Nanobody substitutions against an HTH MerR-type domain from Salipiger pallidus

A helix-borne tryptophan, next in sequence to a phenylalanine, marked the site on this target, an HTH merR-type domain-containing protein from Salipiger pallidus. All structures and outcomes here were predicted, and no binding measurement contributed to them.

Target sequence, possibly one domain of the protein: MIAPATPTERYQTISKVAEQLQYPPHILRFWESKFPFLTPVQRAGGRRYYRREDIALLQVVAYLLHEKGPTLKAVQSRYKDLGKRNFLR

Starting nanobody (VHH), numbered sequentially like the target: EVQLQESGGGLVQAGGSLRLSCAASGSISGAALLGWYRQAPGKQREVVAVIYSRGSTDYVDSVKGRFTISRDNAKNTVYLQMNSLKPEDTAVYYCNVFTKGGTPYEEWGKGTLVTVSS

Folding the sequences together gives this model.
Amino acid sequence: MIAPATPTERYQTISKVAEQLQYPPHILRFWESKFPFLTPVQRAGGRRYYRREDIALLQVVAYLLHEKGPTLKAVQSRYKDLGKRNFLR
Amino acid sequence: EVQLQESGGGLVQAGGSLRLSCAASGSISGAALLGWYRQAPGKQREVVAVIYSRGSTDYVDSVKGRFTISRDNAKNTVYLQMNSLKPEDTAVYYCNVFTKGGTPYEEWGKGTLVTVSS
Repeated sequence: MIAPATPTERYQTISKVAEQLQYPPHILRFWESKFPFLTPVQRAGGRRYYRREDIALLQVVAYLLHEKGPTLKAVQSRYKDLGKRNFLR
Repeated sequence: EVQLQESGGGLVQAGGSLRLSCAASGSISGAALLGWYRQAPGKQREVVAVIYSRGSTDYVDSVKGRFTISRDNAKNTVYLQMNSLKPEDTAVYYCNVFTKGGTPYEEWGKGTLVTVSS
């Protein structure tokens, strides 16, 4: 039996995040320059790493800029109303 | 696959204007992103302006208010109007198209040089 591919790592590279979101890495970097709340972890060598919360914020930004999905307030309000456990269901 | 060709670059004095054009060999109406990028000597390529799939636009702060990105889907062309040019705007400018899907597709133009003299 082939073991499944490693699921989401604790930290992901910009290339993997870009592939997941279906946006070019240079667009993710551009968004980070525009929104101070997007602060990914960086390591020696200048490489960007993203935690799960960073990826979730990028997904919300994508909706606000491209797809006109739920606003940040709407997503935050839903999280507040449902709590973390139910929001992630 | 779509091929991109930029034109309109050249030498211009500071304070001047240029209009860049990017002709696509095929339809750009379905693109998720259309954009202009630039690379100055010794620097990394940076975003200048983008148009998102639903028509909103974004600009790097240093060009906001001076540059305007636009598109003409009938002509499969993307434009960058550059006003109030500064020597810091000197770079090779590249057009880019990005399409979502099962296999995301990205294509770059060959670039057009803009030189802004003081």

In the starting model, the binder's CDR2 met target F30, W31, L65 and E67, while CDR3 lay along target Q22, Y23 and P24. Binder L33 in CDR1 touched target Y23 and I27, and framework residues reached target H26 and F30. Each design was compared with the working design, the best so far.

1. Y59V, in CDR2, ranked about level with the start and was not kept. The tyrosine had only grazed target F30 and K34, and the valine hydrogen-bonded to K34 through its backbone, which needs no particular side chain. Binder D58 gained a salt bridge to target K34 and binder S56 a hydrogen bond to the target P70 backbone, without net benefit.

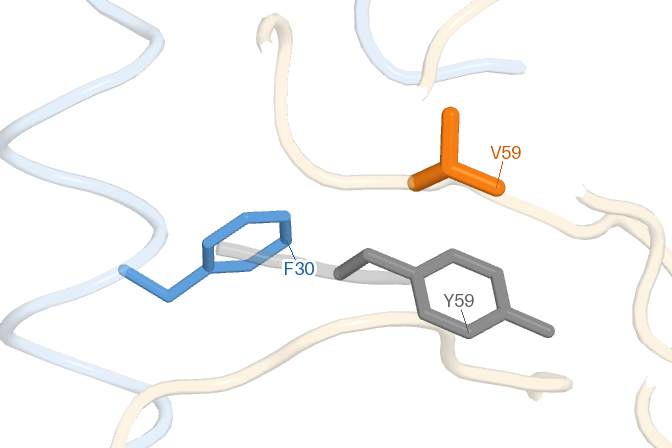
Y59V near target F30, with the old side chain gray, the new one orange and target residues blue. Each close-up shows one of several predicted models, with close polar atoms joined by dashes; the description keeps to bonds found in a majority of the models.

2. D58L + G101D ranked worse than the start. In CDR2, D58 had rested against target F30, and in CDR3 the G101 backbone had hydrogen-bonded to target Q22. Leucine might seem a natural partner for an aromatic ring, but no reliable pose emerged, and the two substitutions could not be judged separately.

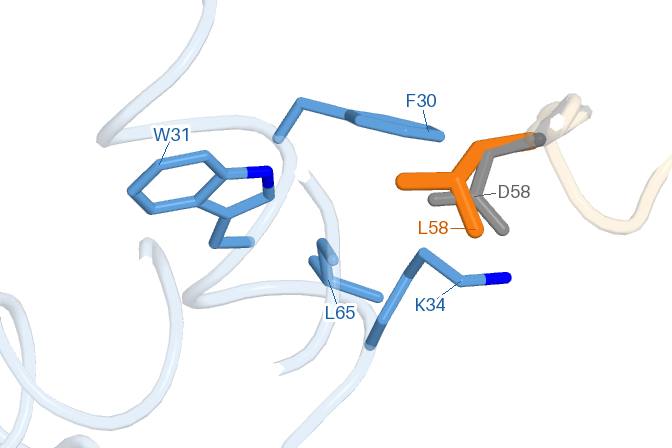
D58L, laid onto the earlier design's pose, with target F30, W31, K34 and L65.

3. D58A alone underperformed the start in silico. Alanine removed the carboxylate and shortened the side chain facing target F30, and the binder could not be placed with confidence. The interface at this stage may have depended on the aspartate to settle its position.

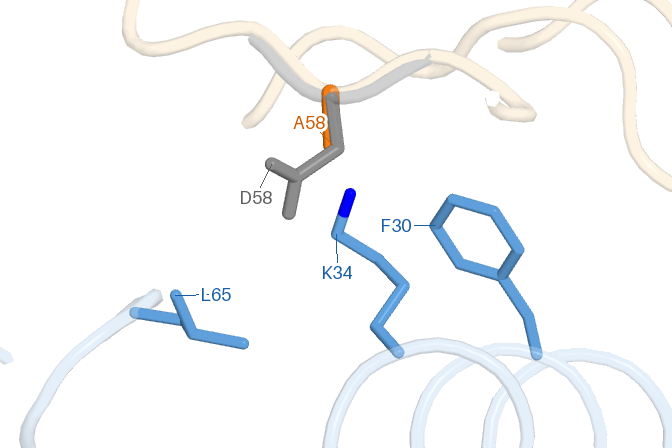
D58A, laid onto the earlier design's pose, beside target F30, K34 and L65.

4. With Y52P + G102Q, the design ranked worse and its pose was uncertain. Y52 in CDR2 had hydrogen-bonded to target W31 and packed against L65, whereas G102 in CDR3 had no lasting contact. Proline offers neither ring surface of that size nor a hydroxyl, making it the likelier cause, although glutamine could also have disturbed CDR3.

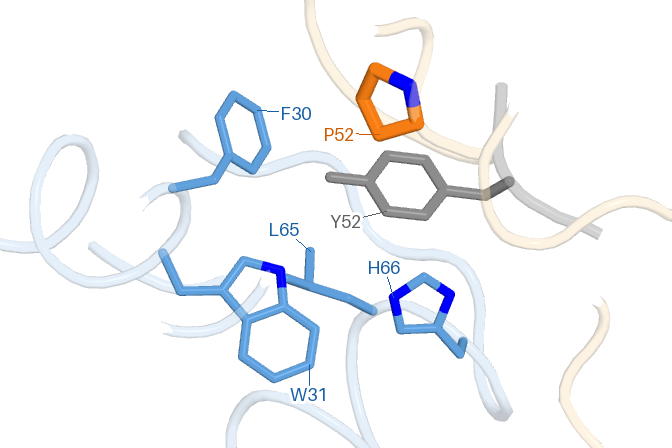
Y52P among target F30, W31, L65 and H66.

5. Y52F + P104G also underperformed in silico, with no dependable pose. Phenylalanine retained the ring but lacked the hydroxyl that presumably bonded to target W31. Glycine removed the CDR3 proline that had leaned on target Q22 and probably loosened the loop. Either loss could have been responsible.

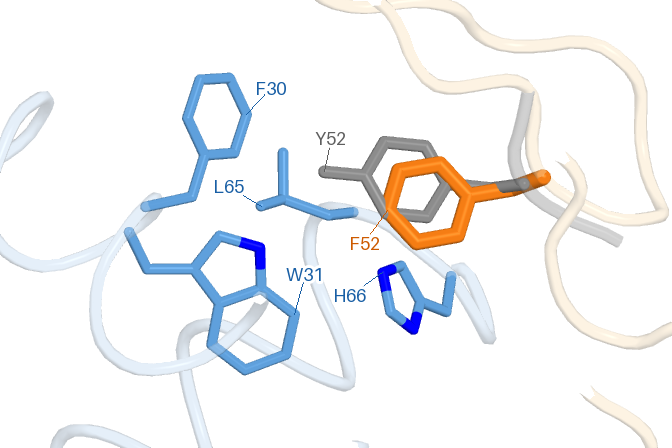
Y52F, laid onto the earlier design's pose, with target F30, W31, L65 and H66.

6. D58Y + G101N ranked far worse than the start. The binder residues that had touched target F30 and Q22 both grew larger, and the model found no convincing arrangement. Crowding near F30 was plausible, but the asparagine's share was unknown.

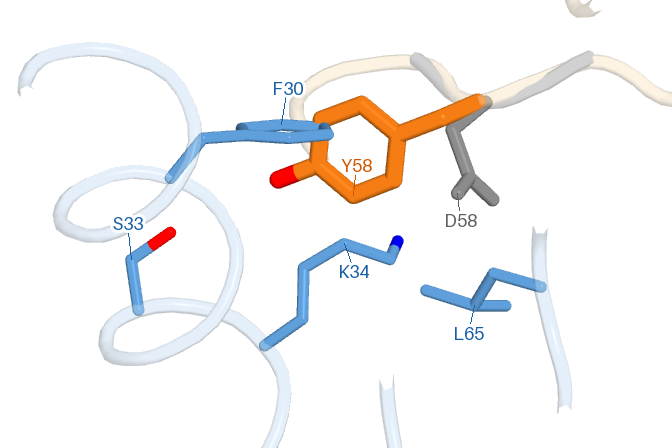
D58Y, laid onto the earlier design's pose, near target F30, S33, K34 and L65.

7. S53Y + K100R outperformed the start in silico and became the working design. In CDR2, the serine had scarcely reached target H66, while tyrosine packed against it. In CDR3, lysine had packed on target Q22 and Y23 and hydrogen-bonded to Y23. Arginine kept the packing, reached H66 and bonded instead to the target L21 and Q22 backbone, as suits a guanidinium group with several donors. Binder R54 and S56 gained contacts with target G69 and P70, respectively, while framework W108 left target H26. Neither substitution could be credited alone.

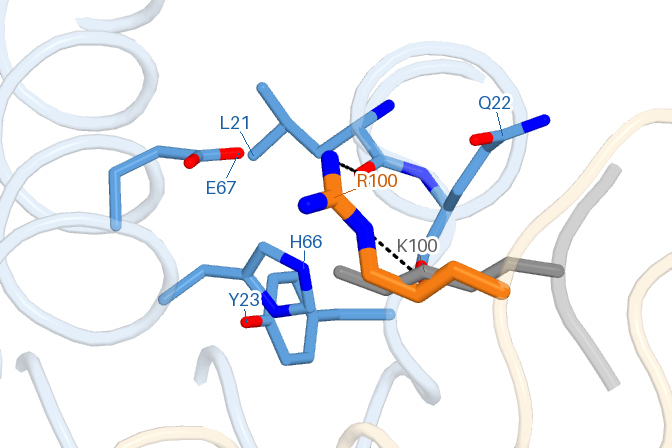
K100R with target L21, Q22, Y23, H66 and E67.

8. Y53S + R54G ranked worse than the working design. Serine traded packing on target H66 for hydrogen bonds to it. The CDR2 arginine had bonded to the target E67 backbone and lain along E67, K68 and G69, whereas glycine made only backbone bonds with target L65 and H66. Binder L33 also lost touch with target P24. The new hydrogen bonds apparently did not repay the surface lost with two large side chains.

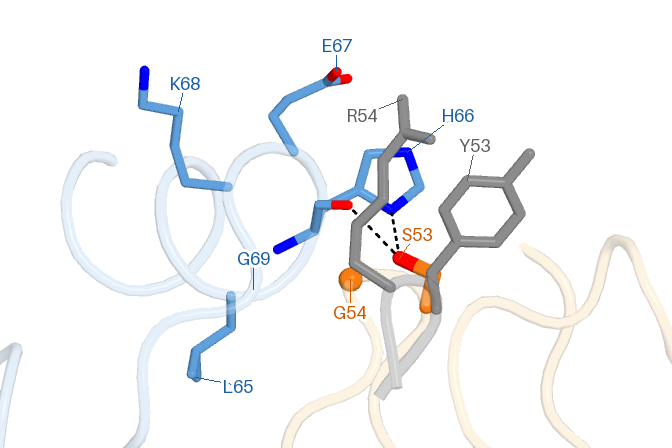
R54G and Y53S beside target L65, H66, E67, K68 and G69.

9. D58W left the design ranking far worse, without a trustworthy pose. The aspartate had by then been packing against both target F30 and L72. This single substitution suggested that the space between them could not take an indole, consistent with the earlier tyrosine result.

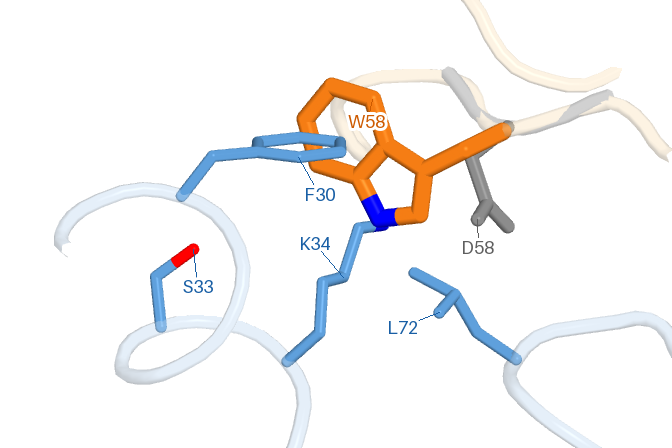
D58W, laid onto the earlier design's pose, with target F30, S33, K34 and L72.

10. S29A, in CDR1, made no appreciable difference to the ranking and was dropped. Neither serine nor alanine held a steady contact with the target, so the hydroxyl seemed to matter little.

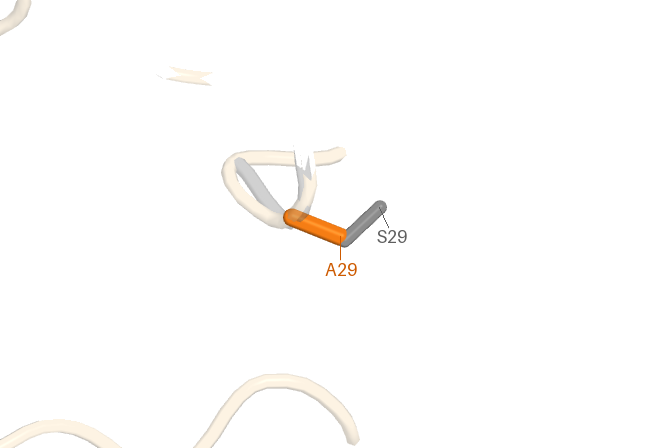
S29A, with no target residue close enough to be drawn.

11. L33I + S56T ranked better and was carried forward. In CDR1, isoleucine kept the leucine's packing on target Y23 and I27 but not on P24. In CDR2, serine had touched target G69 and bonded to the P70 backbone. Threonine bonded to the backbone of both and packed on P70 and T71, its methyl perhaps steadying the hydroxyl against this loop. Binder D58 also gained packing and a salt bridge with target K34. The contacts pointed to threonine, though this pair did not isolate it.

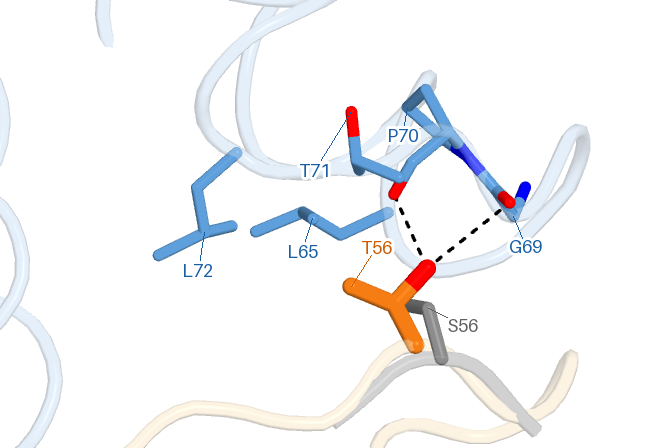
S56T with target L65, G69, P70, T71 and L72.

12. G101K + Y105R, both in CDR3, outperformed the working design in silico and replaced it. The glycine's backbone bond to target Q22 disappeared, and neither new side chain made a persistent contact, just as Y105 had made none. Binder F98 and R100 stopped packing on target Q22, and binder T56 on target T71. The contacts did not explain the gain.

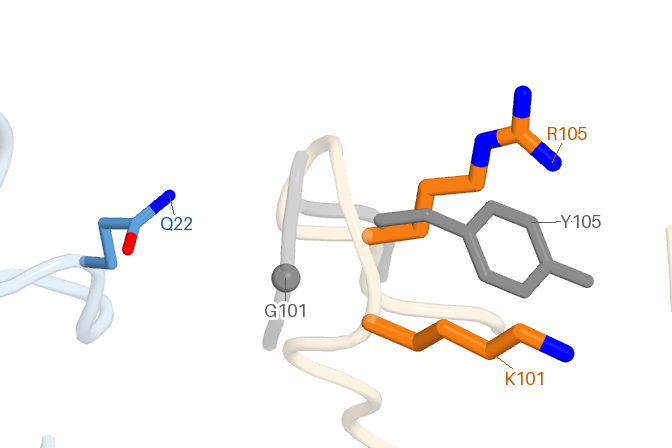
G101K and Y105R, shown with target Q22.

13. Reverting one residue, T56S, ranked far worse. Serine kept the hydrogen bond to the target P70 backbone but lost the bond to G69 and the packing on P70. Binder D58 no longer packed on target K34, and a hydrogen bond gained between framework Y37 and target H26 did not compensate. The residues differ by one methyl, so this design isolated the predicted value of that branch.

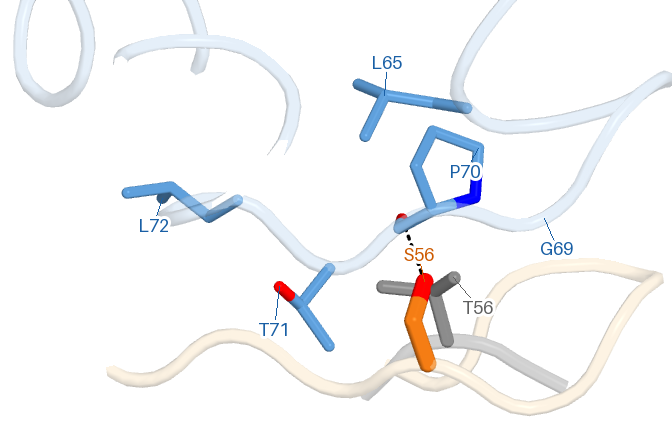
T56S beside target L65, G69, P70, T71 and L72.

14. A32V + Y52F underperformed by a wide margin in silico, and no credible pose remained. A32 in CDR1 had only brushed target H66, while Y52 had packed on target W31 and L65 and hydrogen-bonded to W31. Every design lacking this tyrosine had lost ground, hinting that its hydroxyl mattered. Each carried a second substitution, however, and valine might have crowded its surroundings here.

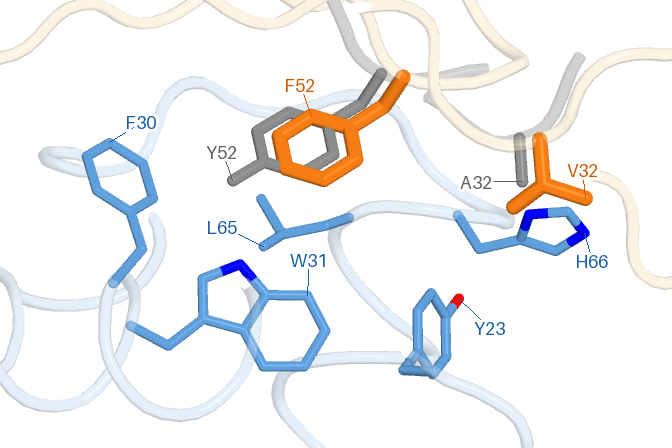
Y52F and A32V with target Y23, F30, W31, L65 and H66.

15. For R54H + R100W the ranking was far worse, and the binder's placement was unresolved. R54 had bonded to the target E67 backbone and covered E67 through G69. R100 had bonded to the target L21 and Q22 backbone and packed on Y23. Rigid rings probably could not reproduce the reach and multiple donors of arginine, though the loss could not be apportioned.

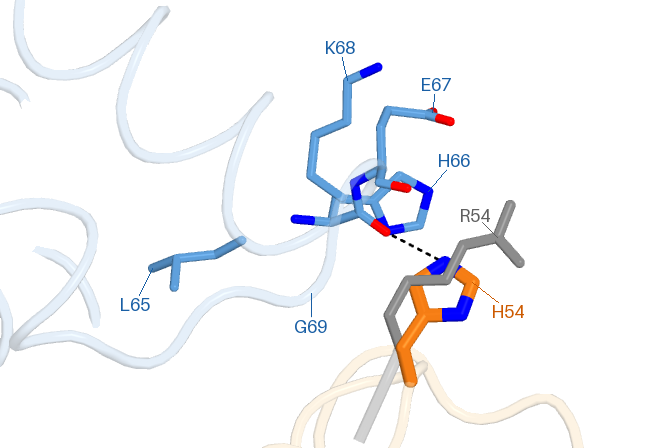
R54H near target L65, H66, E67, K68 and G69.

16. D58A, on the current background, ranked better and was adopted. Alanine kept the packing on target F30 and L72 while giving up the packing and salt bridge with K34. A methyl may suit these nonpolar neighbors better than a carboxylate that must shed water. The same substitution had ranked worse in design 3, so the intervening changes had perhaps secured the pose enough to make the aspartate dispensable.

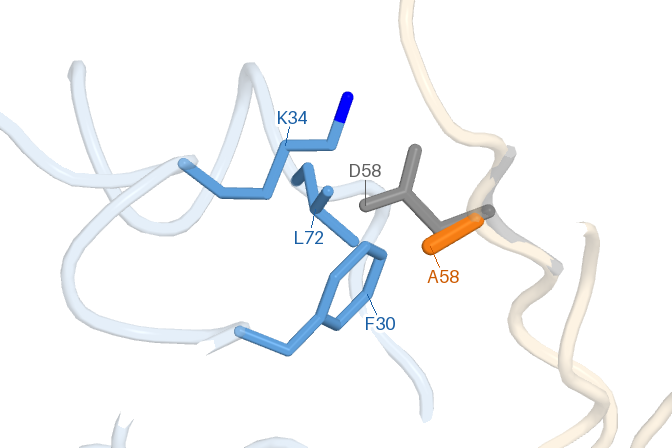
D58A with target F30, K34 and L72.

17. Y53S + T56S ranked far worse than the working design. S53 replaced ring packing on target H66 with a bond to its backbone. S56 touched target G69 and still bonded to the P70 backbone, but lost the G69 bond and the P70 packing. Binder E106 gained packing on target H26, to no avail. The outcome echoed design 13, so the serine at 53 could not be assigned a separate cost.

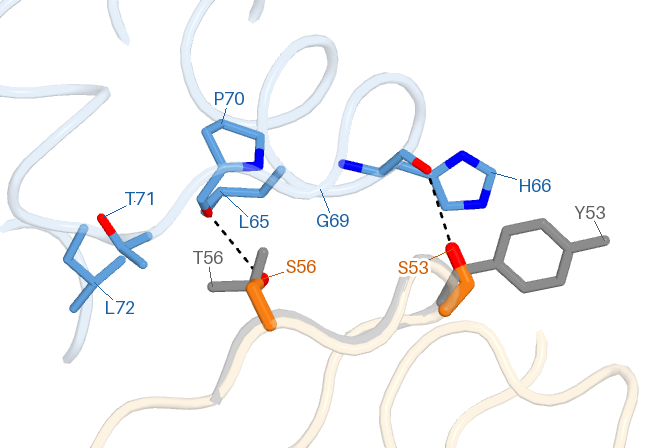
T56S and Y53S with target L65, H66, G69, P70, T71 and L72.

Design 16 was the overall best. It carried L33I + S53Y + S56T + D58A + K100R + G101K + Y105R, ranked far better than the start and had a confidently predicted interface.

Final sequence: EVQLQESGGGLVQAGGSLRLSCAASGSISGAAILGWYRQAPGKQREVVAVIYYRGTTAYVDSVKGRFTISRDNAKNTVYLQMNSLKPEDTAVYYCNVFTRKGTPREEWGKGTLVTVSS

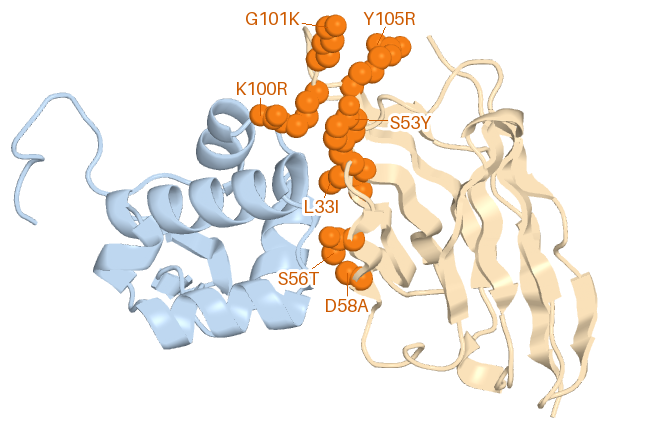
The final complex, with the target pale blue, the binder pale orange and the side chains that differ from the start as orange spheres.

Overall, the predictions favored a CDR2 that combined packing with hydrogen bonds to the target's backbone. The clearest preference was for threonine over serine at binder position 56, against target G69 and P70. Position 58, facing target F30 and L72, favored a small side chain, with alanine preferred only after the other substitutions were in place. Paired substitutions gave weaker support for tyrosine at 52 against target W31 and L65, tyrosine at 53 against H66, and arginine at 54 along E67 through G69.

In CDR3, the models favored arginine at 100, donating to the target L21 and Q22 backbone. K101 and R105 helped as a pair, for no evident reason. Binder I33 and F98 supplied nonpolar cover around target Y23. Binder Y37 and E106 met target H26, binder V47 met target F30, and binder D61 and the Y59 backbone held target K34, although none of these contacts was tested by removal.

The predictions argued against bulk at binder position 58 and serine at 56 and, less firmly, against removing the hydroxyl at 52, shrinking 53 and 54 together, or replacing both contact arginines with rings.